Designing a minibinder against a phage alpha/beta hydrolase

The target is an AB hydrolase-1 domain-containing protein, or possibly one domain of it, from an uncultured Caudovirales phage. Its site combines helices and loops, with exposed aromatic side chains among polar and charged ones.

Target sequence: MLLVYIHGASATSESFNYIRQHFTEYENIVINYDSRNGFEKNLADMRYQLNKYHSIFFICHSLGGIYALHLADELKDKVIGAVTLSTPYGGAEVADVAKYFLPYSRLLKDIGPSSWAMRHAASIHIPHKWINIVTTKGSSPWVPQPNDGVVTIASQKTRADIMELIELDYNHYEIVLSDQVVGIIRDRILSSP

Starting binder, 63 residues: MPFFFDFDLTKKEKKEFLKDFEKAFKIYLKLVKKGKLSNDEAEKIFFKMMKIYSMVRFNYENQ

In silico complex, binder last:
Amino acid sequence: MLLVYIHGASATSESFNYIRQHFTEYENIVINYDSRNGFEKNLADMRYQLNKYHSIFFICHSLGGIYALHLADELKDKVIGAVTLSTPYGGAEVADVAKYFLPYSRLLKDIGPSSWAMRHAASIHIPHKWINIVTTKGSSPWVPQPNDGVVTIASQKTRADIMELIELDYNHYEIVLSDQVVGIIRDRILSSP
Amino acid sequence: MPFFFDFDLTKKEKKEFLKDFEKAFKIYLKLVKKGKLSNDEAEKIFFKMMKIYSMVRFNYENQ
């Protein structure tokens, strides 16, 4: 089993420093990418890097889970499961407001609900147990619906058709420091074929 | 992060920080509209500001 860590928007591989210290018995790849380079370019780079591996298990935060779902569709049986944290499978509503102020941002175009990245991900079906950990604590003056401080709870629940949803009382960013997340990942890995 | 959200600020100070941050964000948006920041600078600052605001607001509401 190869653990593949994919961080979220405007973050680094350091997002997983706490979680990955609990899984040192597994071979791992910690993806580091610039979320501003464009979704399709980053996806192609990740696919090229991962195409030679098998038994891939994704551990992803936020936007990283969208990359993982696309990769699972492209890499087929090479991917055996995932735990994603706060991933907005319905898109990030903050992008709808921010795009009027930052019209040249490739990242904001990629994370909005109507983006190709989100719309194409919505059509993906996978045969494996996929978990999205739904973060439920937070508020934002820019997001009127229930949210985790960044994305709505509804967006995180969009793919209940193919995913197990586990709600945890954390904000969008603090979730990567959760001992409960470590426990969920361990249980899911131990239940893998 | 646990230190930023634990005990370095009182509940009142967190509330004042959030108000001041919202004012600073409005100023930031004006600078972006006036072209005073490069696209890269504006984008980096936007996401950093969103992250900081979200973490402080979460901590304030869970006091």
């Amino acid at each position: 089993m190869l653990l593949v860590y994919i961080h979220g928007a405007s973050a680094t591989s350091e997002s997983f420093n706490y979680i990955r210290q609990h899984f040192t018995e597994y071979e791992n790849i910690v993806i580091n990418y610039d979320s501003r380079n464009g979704f399709e370019k980053n996806l192609a780079d990740m696919r090229y890097q991962l195409n030679k591996y098998h038994s891939i298990f994704f551990i992803c935060h936020s936007l990283g889970g969208i990359y993982a779902l696309h990769l699972a569709d492209e890499l087929k049986d090479k991917v055996i499961g995932a735990v994603t944290l706060s991933t907005p499978y319905g898109g990030a509503e903050v992008a709808d407001v921010a795009k009027y102020f930052l019209p040249y941002s490739r990242l904001l175009k990629d994370i909005g609900p109507s983006s190709w990245a989100m719309r194409h991900a919505a059509s993906i079906h996978i045969p494996h147990k996929w978990i999205n950990i739904v973060t439920t604590k937070g508020s934002s003056p820019w997001v009127p619906q229930p949210n985790d401080g960044v994305v709505t709870i509804a967006s995180q629940k969009t793919r209940a058709d193919i995913m197990e949803l586990i709600e945890l009382d954390y904000n969008h960013y603090e979730i990567v420091l959760s001992d409960q997340v470590v426990g969920i990942i361990r249980d899911r890995i131990l239940s893998s074929p | 992060m646990p230190f930023f959200f634990d005990f370095d600020l009182t509940k009142k100070e967190k509330k004042e920080f959030l108000k001041d941050f919202e004012k600073a964000f409005k100023i930031y948006l004006k600078l972006v509209k006036k072209g005073k920041l490069s696209n890269d600078e504006a984008e980096k600052i936007f996401f950093k500001m969103m992250k900081i605001y979200s973490m402080v607001r979460f901590n304030y509401e869970n006091q």

Every structure and outcome here is computed, and none rests on a binding measurement. Each design is compared with the reference, the best so far, which is initially the starting binder.

What do M55E and F58Y do in the binder's second helix? They are predicted to improve binding greatly, and this design becomes the reference. Glu55 keeps methionine's contact with target Tyr173, despite the nearby like charge of target Glu174. Tyr58 lies, as phenylalanine did, against the target's Lys137, Tyr170, Asn171 and Glu174, polar surroundings that may suit its hydroxyl. The first helix also gains aromatic contacts, while some others are lost. Neither substitution can be credited alone.

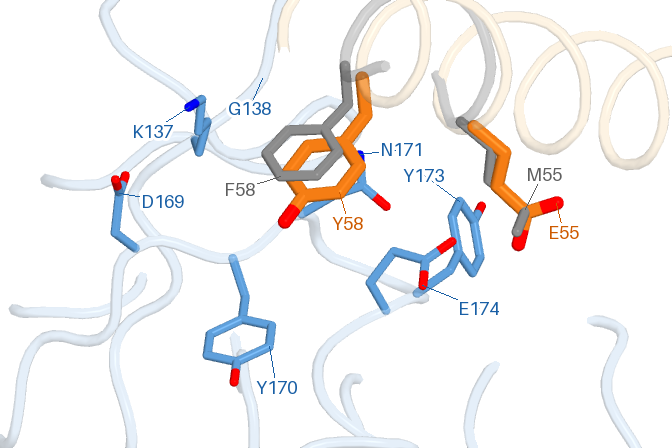
F58Y and M55E near target Tyr170, Tyr173 and Glu174, with old side chains gray, new ones orange and target residues blue. Throughout, dashed lines are the polar contacts of just the one model drawn; the text goes by what most predictions agree on, which may be fewer bonds.

What happens with Y58F and N59Q? The pair is expected to reduce affinity sharply. Phe58 keeps tyrosine's neighbours, while Gln59 gives up a faint contact with target Glu174. Farther away, binder Phe25 and Tyr28 lose target Phe101. The missing hydroxyl may matter, but the glutamine could also be responsible.

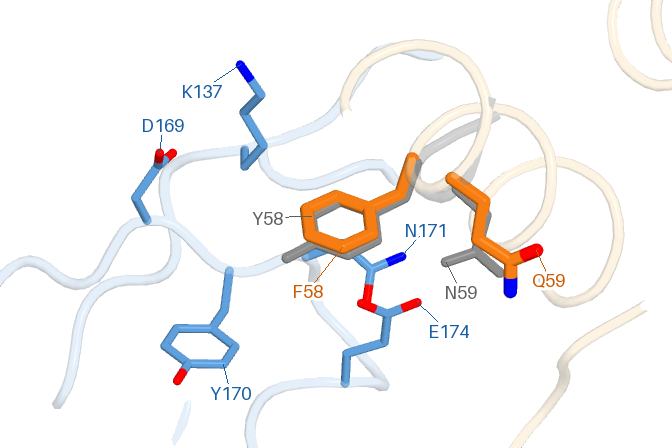
Y58F and N59Q with target Lys137, Tyr170, Asn171 and Glu174.

How about F4Q, in the N-terminal loop, with K33F in the first helix? These are expected to help, and both enter the reference. Binder position 4 has no lasting target contact either way. Lys33 had none in the previous reference, whereas Phe33 rests against target Phe101. Burying that exposed ring is a plausible, though unisolated, source of the gain.

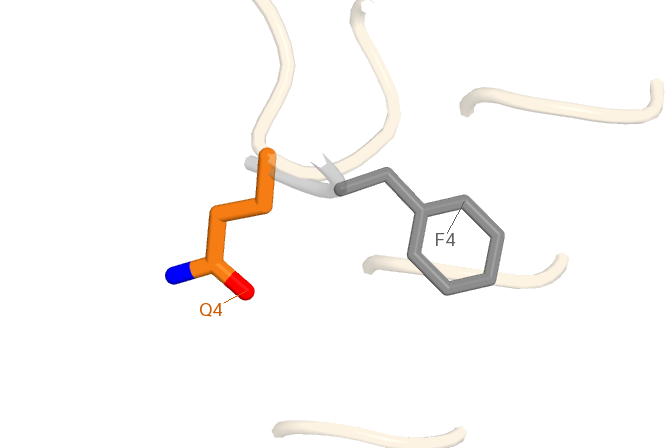
F4Q, with no target residue close enough to draw.

Do F5I and F25Y make a difference? Predicted binding is about the same, so the reference stays. Binder position 5 remains free of stable contact. Tyr25 keeps phenylalanine's contacts with target Phe101 and Trp142 and adds a hydrogen bond to the latter. However, binder Tyr53 loses target Ser140, and binder Ser54 its backbone bond to target Asn171, perhaps cancelling any benefit.

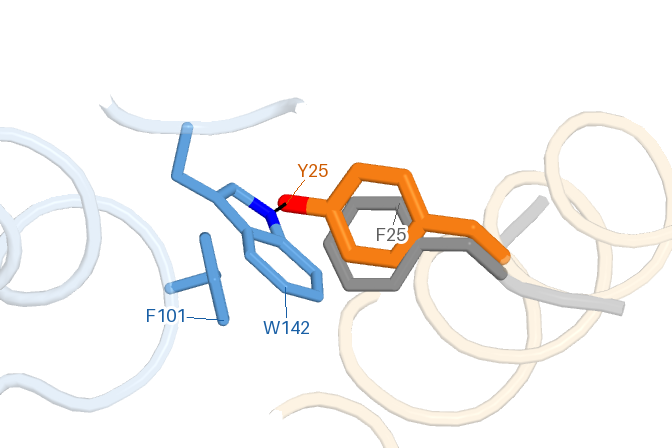
F25Y beside target Phe101 and Trp142.

What follows from L29V with E43W? They are predicted to impair binding severely, and no reliable complex emerges. In the reference, binder Leu29 touches target Phe101, while binder Glu43 lies against target Arg36 and hydrogen-bonds to target Ser105. Valine has less reach, and tryptophan replaces a charge suited to arginine with a bulky ring. Either could be costly.

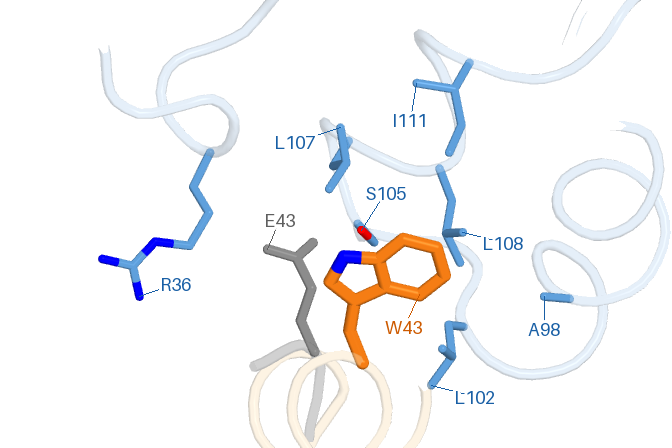
E43W near target Arg36, Ser105 and Leu107.

And L29M with E43K, at the same positions? These too are expected to hurt badly, leaving the binder's placement uncertain. Methionine keeps a hydrophobic chain for target Phe101, but lysine brings positive charge toward target Arg36. Repulsion is a reasonable guess, as is loss of the bond to target Ser105.

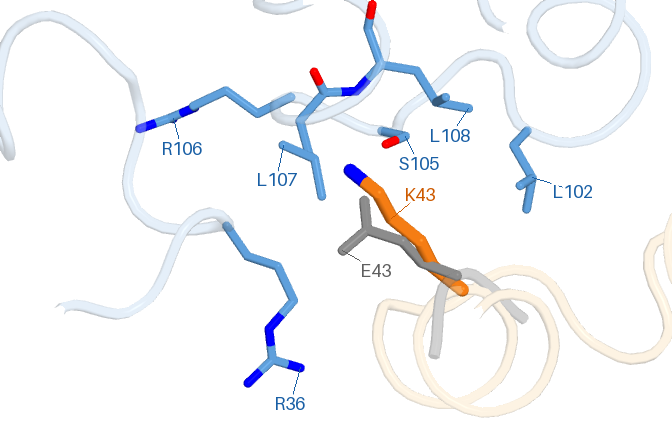
E43K, laid onto the earlier design's pose, near target Arg36 and Ser105.

How do F47M and S54A fare in the second helix? A large drop in affinity is expected, with no dependable binding mode. Binder Phe47 sits against the target's Ser10, Leu107, Leu108 and Ile111, a mostly hydrophobic patch that flexible methionine may fill less well. Binder Ser54 bonds to target Asn171 through its backbone, which alanine could also do. This design alone cannot separate the two.

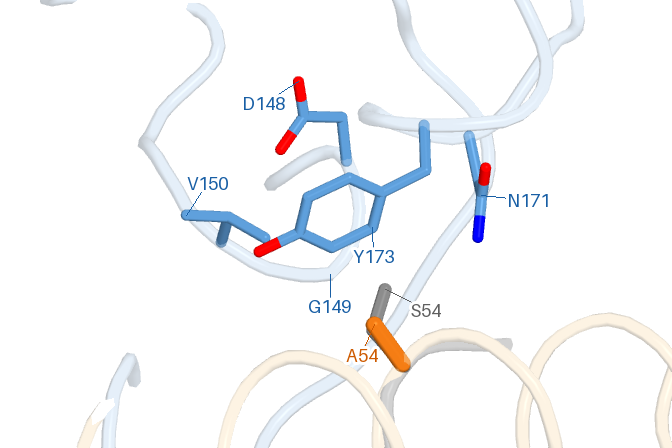
S54A near target Gly149, Asn171 and Tyr173.

What about F46V with Y53E? The prediction is that they greatly impair binding, and the model cannot place the binder with confidence. Binder Phe46 nestles among the target's Val94, Ala98, Phe101, Leu102 and Trp142, where valine would probably leave a gap. Glu53 also removes the ring that rested on target Ser140 and Pro141.

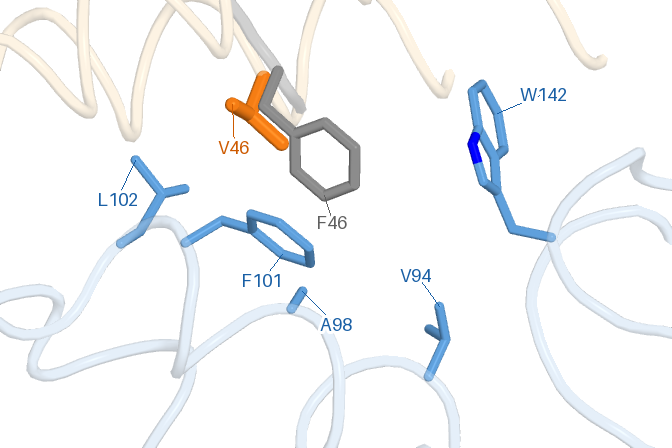
F46V among target Val94, Ala98, Phe101, Leu102 and Trp142.

What do two tryptophans, F33W and M49W, bring? They are expected to reduce affinity substantially, with no trustworthy pose. Binder Phe33 meets target Phe101, and binder Met49 only grazes target Trp142. The larger rings may crowd the interface or the binder's own helices, though the contacts do not establish this.

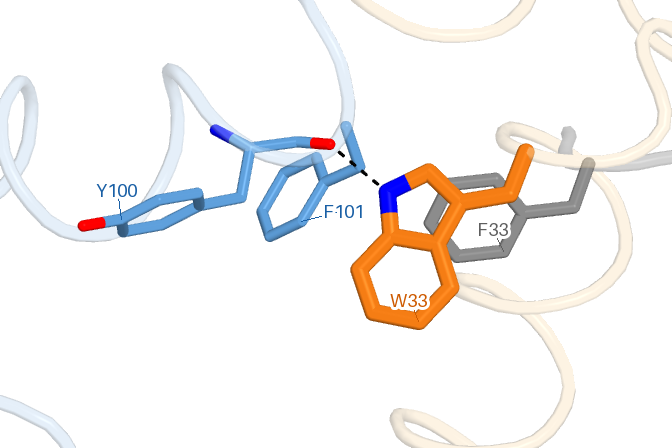
F33W beside target Tyr100 and Phe101.

Where do F46Y and K51A lead? A heavy loss of affinity is predicted, and the complex is again ill-defined. Tyr46 would bring a hydroxyl into the hydrophobic pocket around target Val94 and Leu102, where it may lack a partner. Ala51 removes the long chain that lay against target Tyr173.

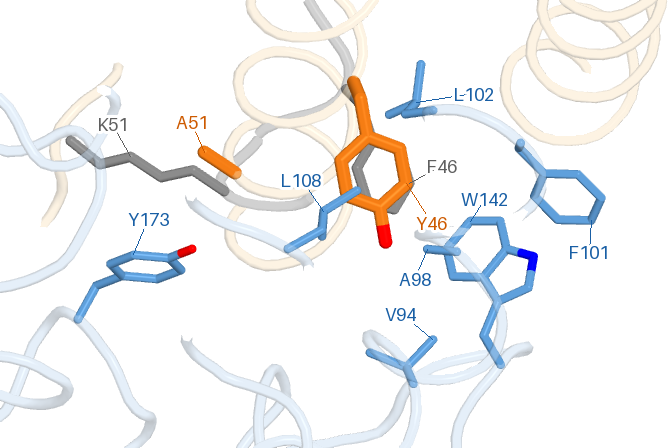
F46Y and K51A with target Val94, Leu102, Trp142 and Tyr173.

What is the effect of L29F and N59P? Together they are expected to hurt considerably, giving no convincing complex. Phenylalanine may not fit where binder Leu29 meets target Phe101. Binder Asn59 merely brushes target Glu174, but proline could distort the second helix, which carries much of the interface.

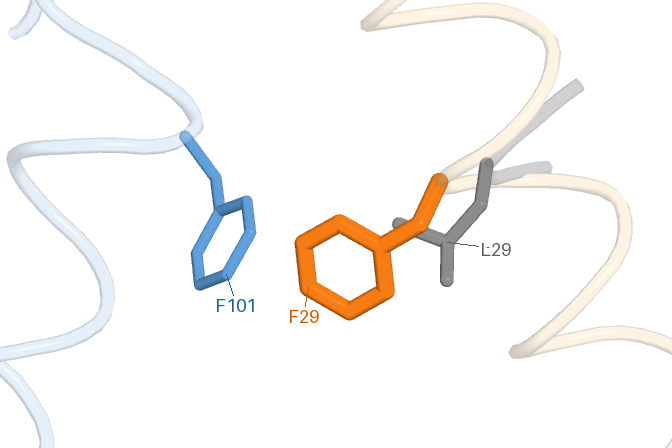
L29F beside target Phe101.

How does the binder respond to E43I and E55W? They are predicted to impair binding markedly, and no pose is credible. Ile43 offers neither a charge for target Arg36 nor a side-chain hydrogen bond for target Ser105. Trp55 adds bulk where glutamate met target Tyr173. Each replacement of binder Glu43 has fared poorly, though always alongside another substitution.

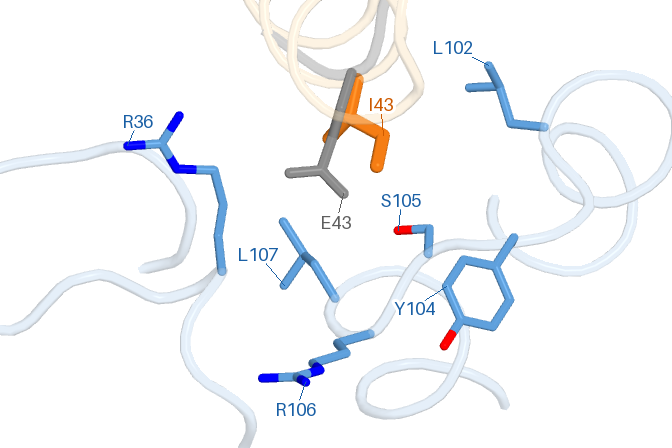
E43I near target Arg36, Tyr104 and Ser105.

What if F3P, in the N-terminal loop, accompanies S54A? This design is expected to enhance affinity and becomes the reference. Pro3 drops phenylalanine's marginal contact with target Glu174. Ala54 keeps serine's contacts with target Gly149 and Tyr173, along with the backbone bond to target Asn171. Binder Glu55 now hydrogen-bonds to that asparagine and touches target Glu174. The serine hydroxyl thus seems dispensable, which points to F47M as the earlier liability.

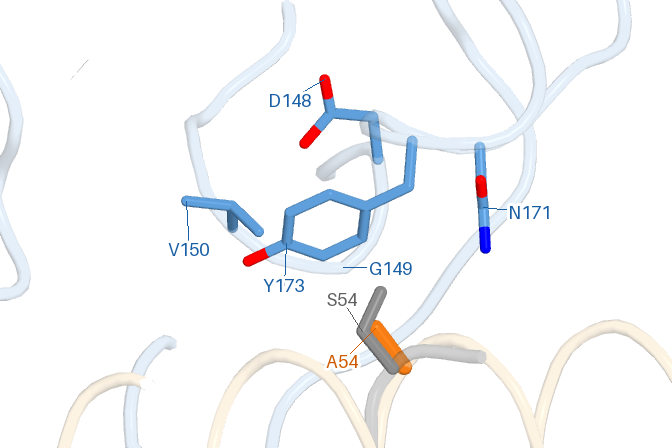
S54A with target Gly149, Asn171 and Tyr173.

What comes of P2K with F47M? They are expected to hurt greatly, and the binder finds no reliable position. In the reference, binder Pro2 touches target Tyr18, and binder Phe47 covers target Ser10, Leu107 and Leu108. A second large loss with methionine strengthens the case for the ring, although Lys2 may contribute.

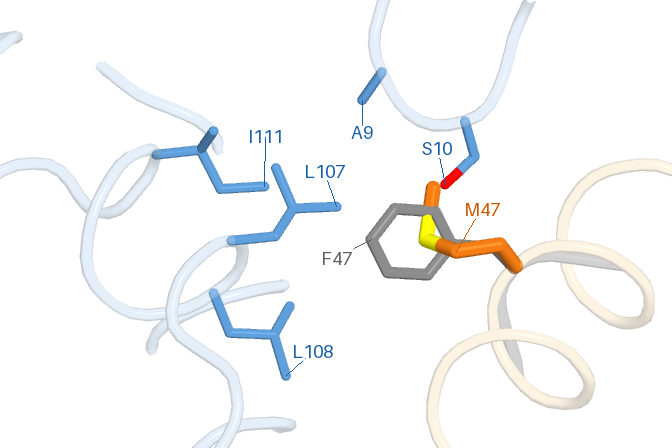
F47M near target Ser10, Leu107 and Leu108.

Do M1K and F5I matter, near the binder's N-terminus? Affinity is expected to stay much the same, and the reference stands. Binder position 1 has no persistent contact either way. Ile5 skims target Glu174, as phenylalanine did, and also target Leu177. Binder Glu55 loses its contacts with target Asn171 and Glu174, suggesting these are not decisive.

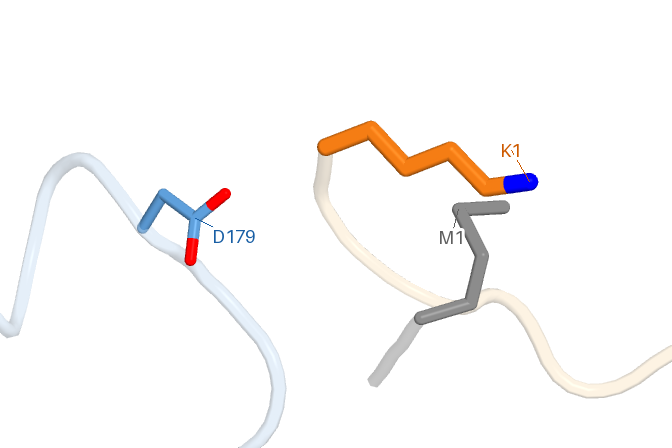
M1K near target Asp179, with the old binder laid onto the new pose.

The best design overall carries F3P, F4Q, K33F, S54A, M55E and F58Y. It has a confidently modelled interface and is predicted to bind far better than the starting binder.

Final sequence: MPPQFDFDLTKKEKKEFLKDFEKAFKIYLKLVFKGKLSNDEAEKIFFKMMKIYAEVRYNYENQ

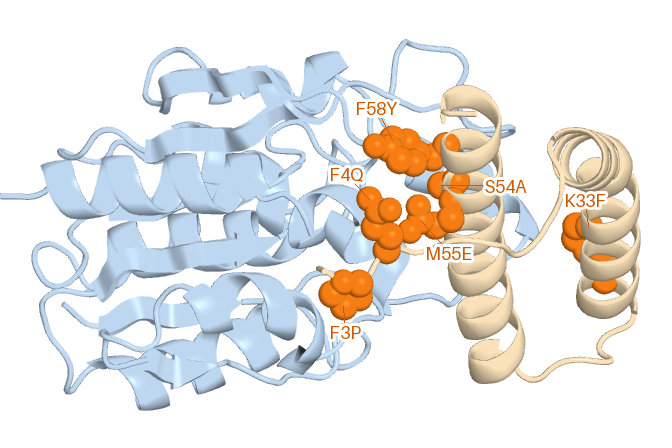
The whole final complex, with the target pale blue, the binder pale orange and side chains that differ from the start as orange spheres.

What, then, does this target want? The substitutions came in pairs, so single-position preferences remain inferences. The predictions favor a hydrophobic centre, with binder Phe46 in the pocket by target Val94 and Leu102, and binder Phe47 on target Leu107 and Leu108. The binder's Phe25, Tyr28, Leu29 and Phe33 surround target Phe101, while its Phe21 and Met50 cover target Trp142. Binder Tyr53 rests on target Pro141, and binder Lys51 on target Tyr173.

Around that centre, the predictions favor binder Glu43 facing target Arg36 and Ser105, a small residue at binder position 54, and binder Glu55 and Tyr58 near target Asn171. They argue against shrinking the central rings, adding a hydroxyl at binder position 46, removing the acid at 43, introducing tryptophans at the interface or putting proline in the second helix.